Tuning a minibinder against a DUF6794 protein

The target is a DUF6794 domain-containing protein from Chlorobiaceae, and the starting design is a helical minibinder of 86 residues.

Target sequence: MTDISIWPKTINEAVELMIDTMSEIDKKEILNTKKEELYRFNYSLGMLISGWFGLYNGNKTLLEACANTRNSEIERLLFLNDPEEASSIILEAIWKHLQTEMRVPA

Starting design: SKKRKKLKKARKKIKKNIDLLKKMPEDRKEIFEENVEIVKELVGEDDPDYKELMDSKNEVKKSGGNLHHVRRFAKLAYLYFEVKLK

Structure prediction before any mutation:
């Protein structure tokens, strides 16, 4: 029996888990990265996301959540079937969360 | 059927190119340009998937040809032809 019950099932759950584990230094590094440059983290934070959340090991619910962010059939098929691509969706969601959480009021 | 044969050739070539990107990532610029030409030839601007393919192409340009984005474009193009051939 796989231990899939401990994996996040939604993008928001995955983001919360990652935020809880990231150091302040790592959070600031992501925060200070342009959206277009987030791919730089694919083989660091992205690999942690895909490994820890079982994207290669049967977390279909999370893969479906990633696919459901898209309306086109070819994008949905991409994110449903490619854990590397799905982890990039979660990475972007982390980035967006940090923009709102760590933004300094005027 | 002539159109279907062109679609099959495109799918096969793009599949080969996805494999080449794994084996020969230093050739990614030439592989990207080839895949762009295949898409331009066979995907019309009125196709509902055209925007998604062009958005992915533009992400390659924004990243300066980053391998991740080049691989994503190839995967999307492959899936386009897979869907069209069903």
């Amino acid at each position: 029996m796989t231990d899939i019950s401990i994996w996040p099932k939604t993008i928001n759950e995955a983001v919360e888990l990652m935020i809880d584990t990231m150091s302040e230094i790592d959070k600031k590094e992501i925060l200070n990265t342009k959206k277009e440059e987030l791919y730089r983290f694919n083989y660091s934070l992205g690999m942690l996301i895909s490994g820890w959340f079982g994207l290669y090991n049967g977390n279909k619910t999370l893969l479906e959540a990633c696919a459901n962010t898209r309306n086109s059939e070819i994008e949905r098929l991409l994110f449903l079937n490619d854990p590397e691509e799905a982890s990039s969706i979660i990475l972007e969601a982390i980035w967006k969360h940090l923009q709102t959480e760590m933004r300094v009021p005027a | 059927s002539k159109k279907r044969k062109k679609l099959k050739k495109a799918r096969k070539k793009i599949k080969k190119n996805i494999d080449l990107l794994k084996k020969m990532p230093e050739d990614r610029k030439e592989i990207f340009e080839e895949n762009v030409e295949i898409v331009k030839e066979l995907v019309g601007e009125d196709d509902p998937d055209y925007k998604e393919l062009m958005d992915s192409k533009n992400e390659v340009k924004k990243s300066g040809g980053n391998l991740h984005h080049v691989r994503r474009f190839a995967k999307l193009a492959y899936l386009y032809f897979e869907v069209k051939l069903k």

The binder sits mainly on its fourth helix. Its Leu76 and Leu79 lie against target Ile74 and Leu78, while its Arg71, Arg72 and Lys75 form salt bridges with an acidic patch made of target Asp82, Glu84 and Glu85. The binder's third helix meets the target around Ser72 and Ile74.

All structures and outcomes here are model predictions, and real binding may differ. Each mutant is built on the current lead, initially the starting design, and compared with it.

Q: What does E37D do?

A: Glu37, in the binder's second helix, has no stable contact with the target. The predicted chance of binding is about the same, and the lead stays. Aspartate also makes no lasting contact.

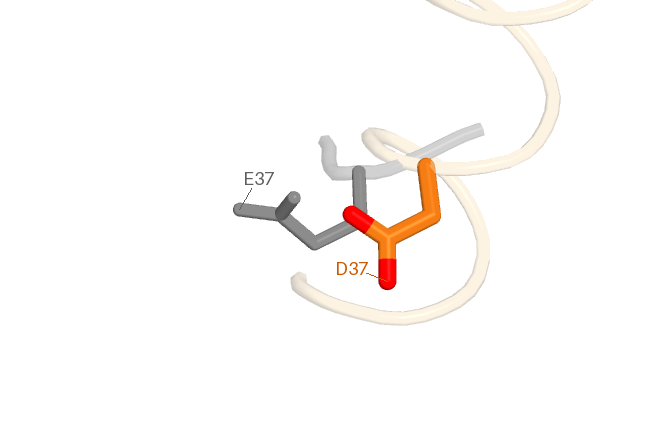
E37D with no target residue close enough to draw; close-ups show old side chains in gray, new ones in orange and target residues in blue. Here and below, any dashes link polar atoms that lie close in one sampled model; the description keeps to bonds found in a majority of the models.

Q: How does H69M fare?

A: His69, in the fourth helix, only grazes target Tyr39. The model finds this mutant about as likely to bind, so it is not kept. Methionine gives up that faint contact, which apparently matters little.

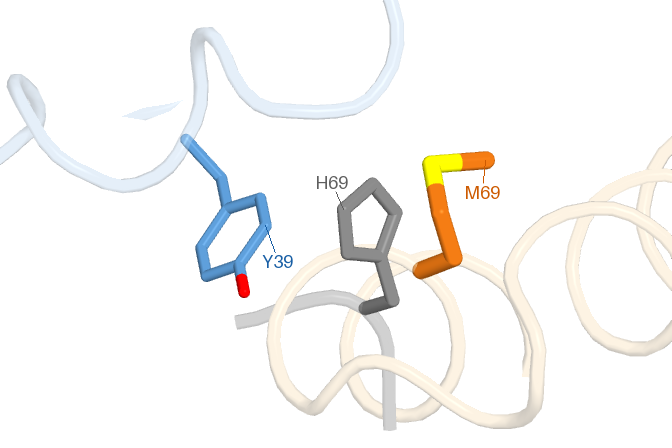
H69M beside target Tyr39.

Q: What happens with L53A?

A: Leu53, in the third helix, rests against target Ile74. By the model, the mutant is less likely to bind and is dropped. Alanine no longer reaches the target, probably leaving the hydrophobic Ile74 less well covered.

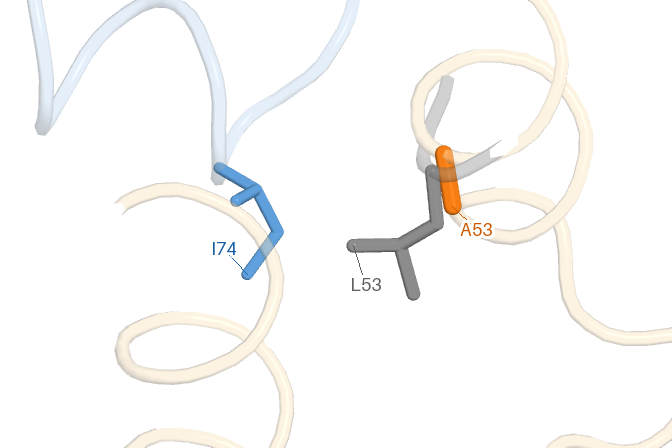
L53A beside target Ile74.

Q: What about E26K/H68Y?

A: Glu26 is in a loop with no steady target contact. His68, in the fourth helix, touches target Tyr39 and hydrogen bonds to target Asn42. Binding is predicted to be less likely, and the lead stands.

Lys26 stays clear, while Tyr68 trades Asn42 for a hydrogen bond to target Glu85. Binder Arg71 and Arg72 gain polar contacts, but Arg72 loses target Phe79 and Ser88. Tyrosine may be unsettling its neighbors, though it is not tested alone here.

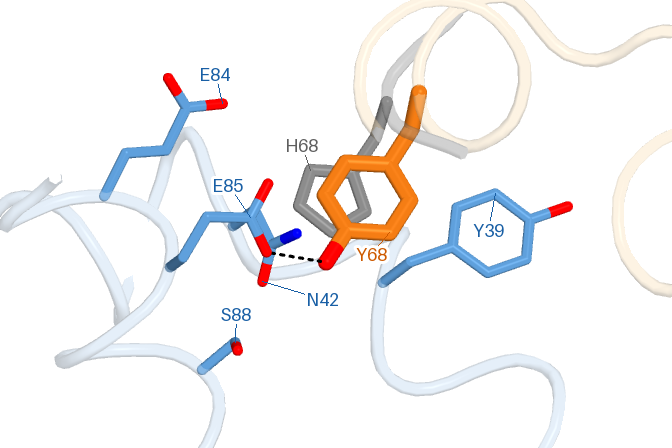
H68Y among target Tyr39, Asn42, Glu84, Glu85 and Ser88.

Q: Where does K13Q/E52T take the design?

A: Lys13, in the first helix, makes no steady contact. Glu52, in the third, lies against target Ser72 and the like-charged Glu75. This mutant is more likely to bind, by the model, and becomes the current lead.

Thr52 hydrogen bonds to target Ser72 and nestles against Ile74 and Glu75, and binder Tyr80 now reaches Ile74 too. Gln13 remains out of contact. Relief of charge repulsion is a plausible reason, though the mutations are not separated.

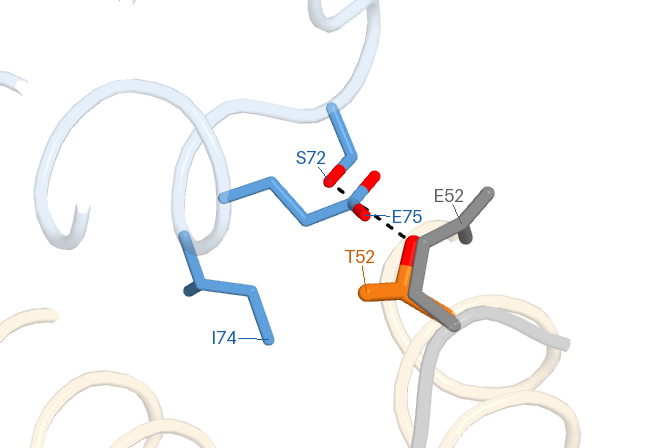
E52T with target Ser72, Ile74 and Glu75.

Q: What is the effect of L76I/L79F?

A: Both leucines touch target Ile74 and Leu78, with Leu76 also meeting Glu75 and Leu79 meeting Leu77. The model rates binding far less likely, and the pair is discarded. It cannot place the binder reliably, so there are no new contacts to read. Isoleucine's branching near the backbone or phenylalanine's rigid ring may disturb the fit.

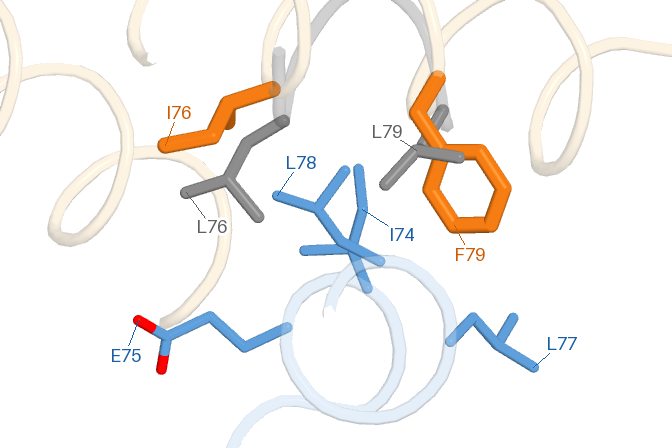
L76I/L79F with target Ile74, Glu75, Leu77 and Leu78.

Q: What does H68F do?

A: In the current lead, His68 touches target Tyr39 and hydrogen bonds to Asn42. The predicted likelihood of binding rises, making this the new lead.

Phe68 gives up the hydrogen bond and settles among target Asn42, Tyr43, Glu84, Glu85 and Ser88. Binder Ser63 and His69 now cover target Tyr39, and binder Arg71 hydrogen bonds to Tyr43. Broad packing by a nonpolar ring seems worth more here than histidine's polar contact.

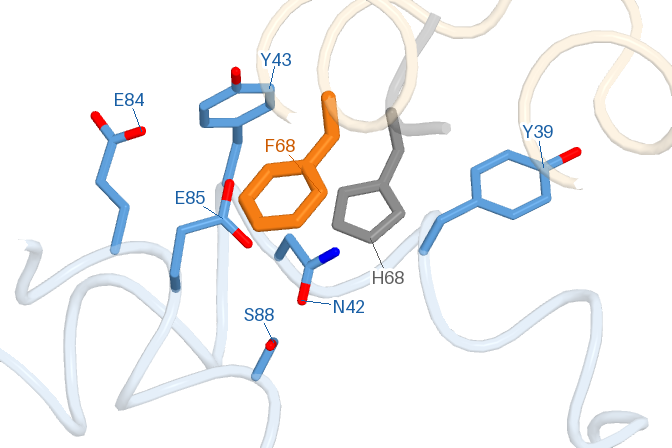
H68F among target Tyr39, Asn42, Tyr43, Glu84, Glu85 and Ser88.

Q: How about D49K/L67E?

A: Asp49, in the third helix, leans on target Ile74, and Leu67, in the fourth, brushes target Tyr43. The mutant is far less likely to bind, by the model, and is set aside.

Lys49 has no steady contact, Glu67 still only brushes Tyr43, and binder Thr52 loses target Ser72 and Ile74. The third helix may have loosened its hold, or the added acid at 67 may suit this acidic target poorly.

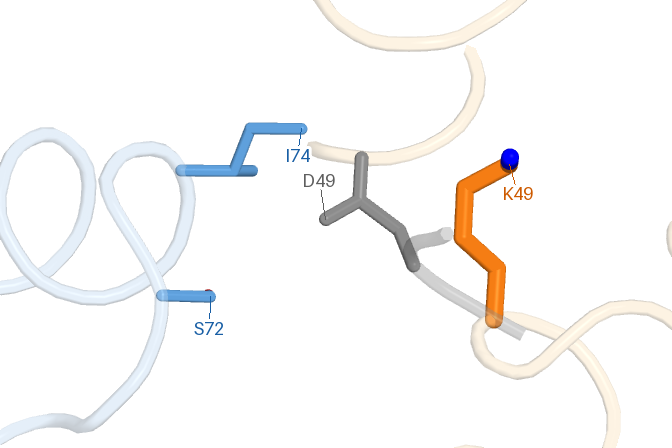
D49K with target Ser72 and Ile74.

Q: What happens with F68Y?

A: Phe68 sits between target Asn42 and Tyr43 on one side and Glu84, Glu85 and Ser88 on the other. The model judges binding far less likely, so phenylalanine stays.

Tyr68 again hydrogen bonds to target Glu85 and touches Tyr39, leaving Tyr43, Glu84 and Ser88. The only addition is a hydroxyl, which apparently steers the ring out of its seat.

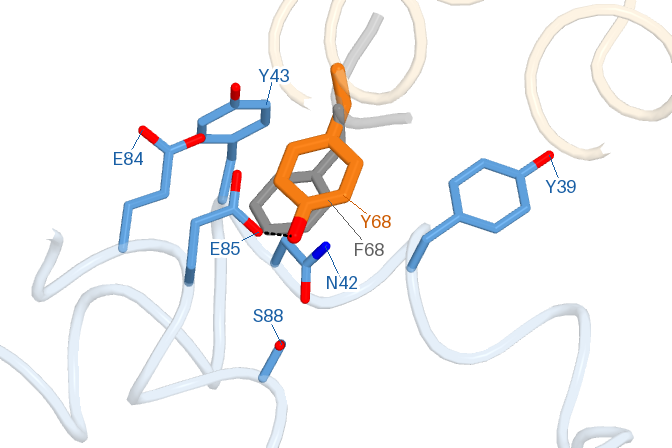
F68Y among target Tyr39, Asn42, Tyr43, Glu84, Glu85 and Ser88.

Q: How does L67I/R71W fare?

A: Leu67 skims target Tyr43, while Arg71 hydrogen bonds to it and forms a salt bridge with target Glu84. Predicted binding becomes much less likely, and neither mutation is kept.

Neither new residue holds a contact. Binder Phe68 also loses target Tyr43 and Ser88, and binder Lys75 loses its bridge to Glu84. Removing arginine's charge is the likelier cause, since Leu67 touches so little.

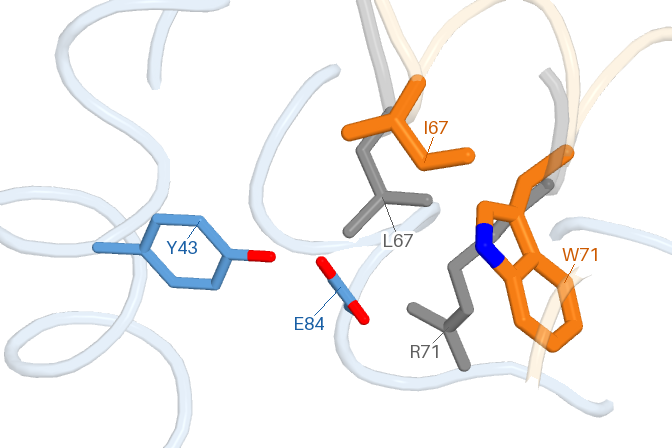
L67I/R71W with target Tyr43 and Glu84.

Q: What comes of D49E/N66D/H69L?

A: Asp49 touches target Ile74, while the loop residue Asn66 and His69 both touch target Tyr39. By the model, this mutant is more likely to bind, and it takes over as the lead.

Glu49 keeps Ile74 and hydrogen bonds to target Ser72 and the backbone of Glu73, despite that residue's like charge. Asp66 and Leu69 stay on Tyr39, and binder Phe68 slips off Ser88. Glutamate's reach and leucine's nonpolar surface could both help, but no single mutation can be credited.

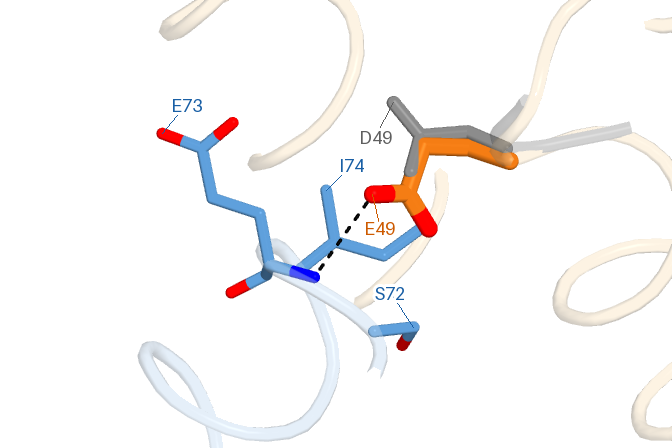
D49E with target Ser72, Glu73 and Ile74.

Q: What about L67R/F68H/L69E?

A: Leu67 grazes target Tyr43, Phe68 lies among Asn42, Tyr43, Glu84 and Glu85, and Leu69 covers Tyr39. The modelled chance of binding falls sharply, leaving the lead in place.

Arg67 finds no partner and Glu69 hardly meets target Tyr39. His68 hydrogen bonds to target Asn42 and Glu84 but packs less widely, and binder Lys75 loses its Glu84 bridge. Polar groups seem a poor substitute for nonpolar packing here.

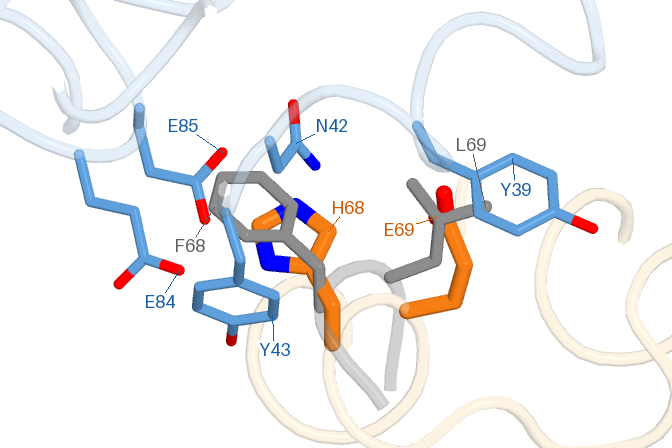
F68H and L69E with target Tyr39, Asn42, Tyr43, Glu84 and Glu85.

Q: What does T52S/D66N/F68H do?

A: Thr52 hydrogen bonds to target Ser72 and touches Ile74 and Glu75, Asp66 touches Tyr39, and Phe68 sits by Tyr43 and Glu84. This mutant is far less likely to bind in the model and is not adopted.

Ser52 adds a hydrogen bond to target Glu75, Asn66 stays on Tyr39, and His68 bonds to Asn42, Glu84 and Glu85. However, binder Leu53 loses target Ile74, binder Glu49 its Ser72 bond, and binder Lys75 its Glu84 bridge. The new hydrogen bonds apparently cannot make up for those losses and the missing phenyl ring.

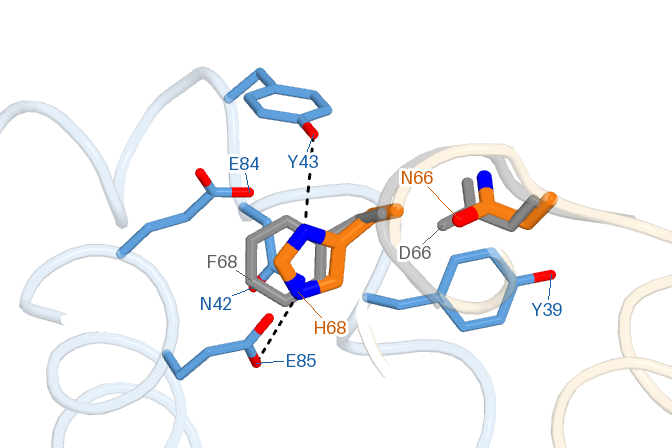
D66N and F68H with target Tyr39, Asn42, Tyr43, Glu84 and Glu85.

Q: What is the effect of E49D/F68K?

A: Glu49 hydrogen bonds to target Ser72 and the Glu73 backbone, and Phe68 borders the acidic patch. The model makes binding far less likely, so the lead is unchanged.

Asp49 keeps the backbone bond but misses target Ser72. Lys68 forms a salt bridge with target Glu84, while binder Arg71 loses its bond to Tyr43. A matching charge probably cannot replace the ring, though the shorter Asp49 may share the blame.

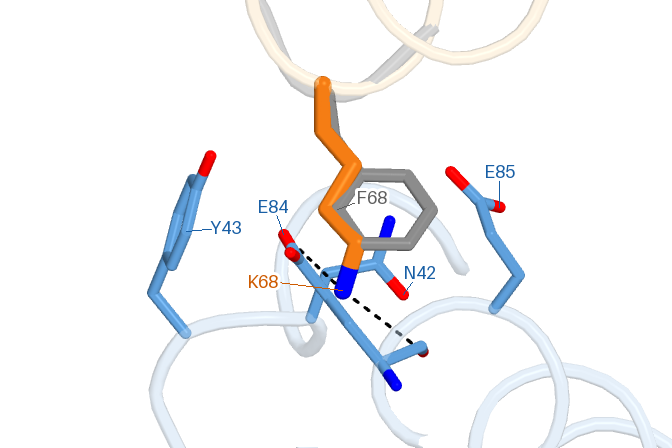
F68K with target Asn42, Tyr43, Glu84 and Glu85.

Q: How does R71L/L76Q/Y80F fare?

A: Arg71 engages target Tyr43 and Glu84, Leu76 touches Ile74, Glu75 and Leu78, and nearby Tyr80 touches Ile74. By the model, the mutant is much less likely to bind and is dropped.

Leu71 has no steady contact, Gln76 retains only target Leu78, and Phe80 stays on Ile74. Binder Leu79 also loses Ile74, and binder Lys75 its Glu85 bridge. Both the charged and hydrophobic patches appear weakened.

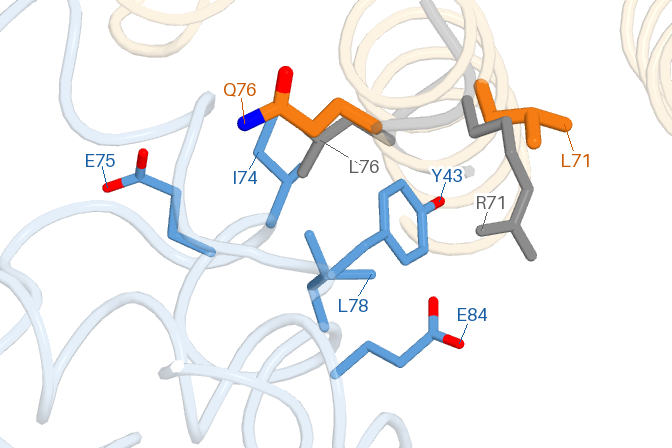
R71L and L76Q with target Tyr43, Ile74, Glu75, Leu78 and Glu84.

Q: What happens with L79W?

A: Leu79 rests on target Ile74, Leu77 and Leu78. The predicted likelihood of binding is essentially unchanged, and leucine stays.

Trp79 keeps those contacts and reaches target Asn81, while binder Phe68 regains Ser88. There seems to be room for a large ring, which hints, without proof, that L76I was the main problem in L76I/L79F.

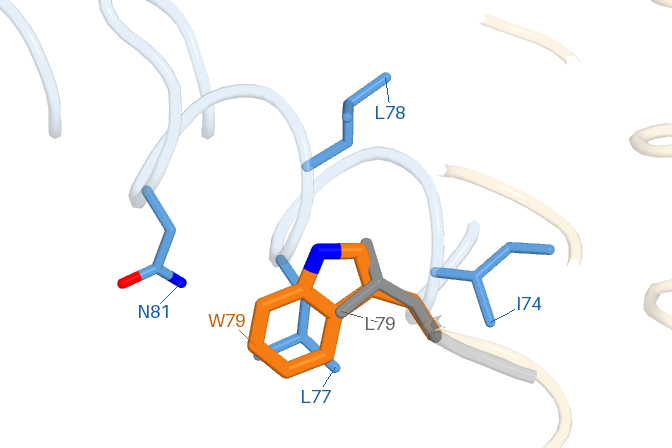
L79W with target Ile74, Leu77, Leu78 and Asn81.

The best design overall carries K13Q/D49E/E52T/N66D/H68F/H69L. The model is confident in its interface and finds it far more likely to bind than the starting design.

Final design: SKKRKKLKKARKQIKKNIDLLKKMPEDRKEIFEENVEIVKELVGEDDPEYKTLMDSKNEVKKSGGDLFLVRRFAKLAYLYFEVKLK

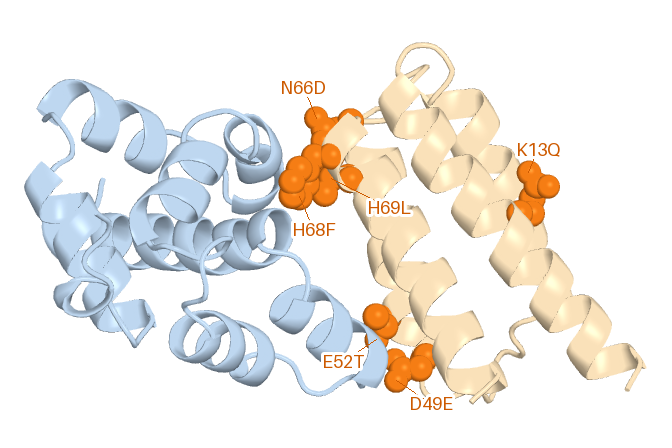
The final complex, with the target in pale blue, the binder in pale orange and side chains that differ from the start as orange spheres.

For this target, the predictions favor hydrophobic cover over its Ile74, Leu77 and Leu78, supplied by binder Leu53, Leu76 and either leucine or tryptophan at 79. They favor positive residues at binder positions 71, 72 and 75, facing the acidic patch. The clearest preference is for phenylalanine at 68, which outperforms both histidine and tyrosine in single mutations. With less certainty, they favor binder Glu49 and Thr52 hydrogen bonding to target Ser72, and binder Asp66 and Leu69 against target Tyr39.

The predictions argue against shrinking binder Leu53 or putting polar groups at 68, even ones that add hydrogen bonds or a salt bridge. Judging from combined mutants, it is also best to avoid replacing binder Arg71 or Leu76, or placing an acid at 52 beside target Glu75.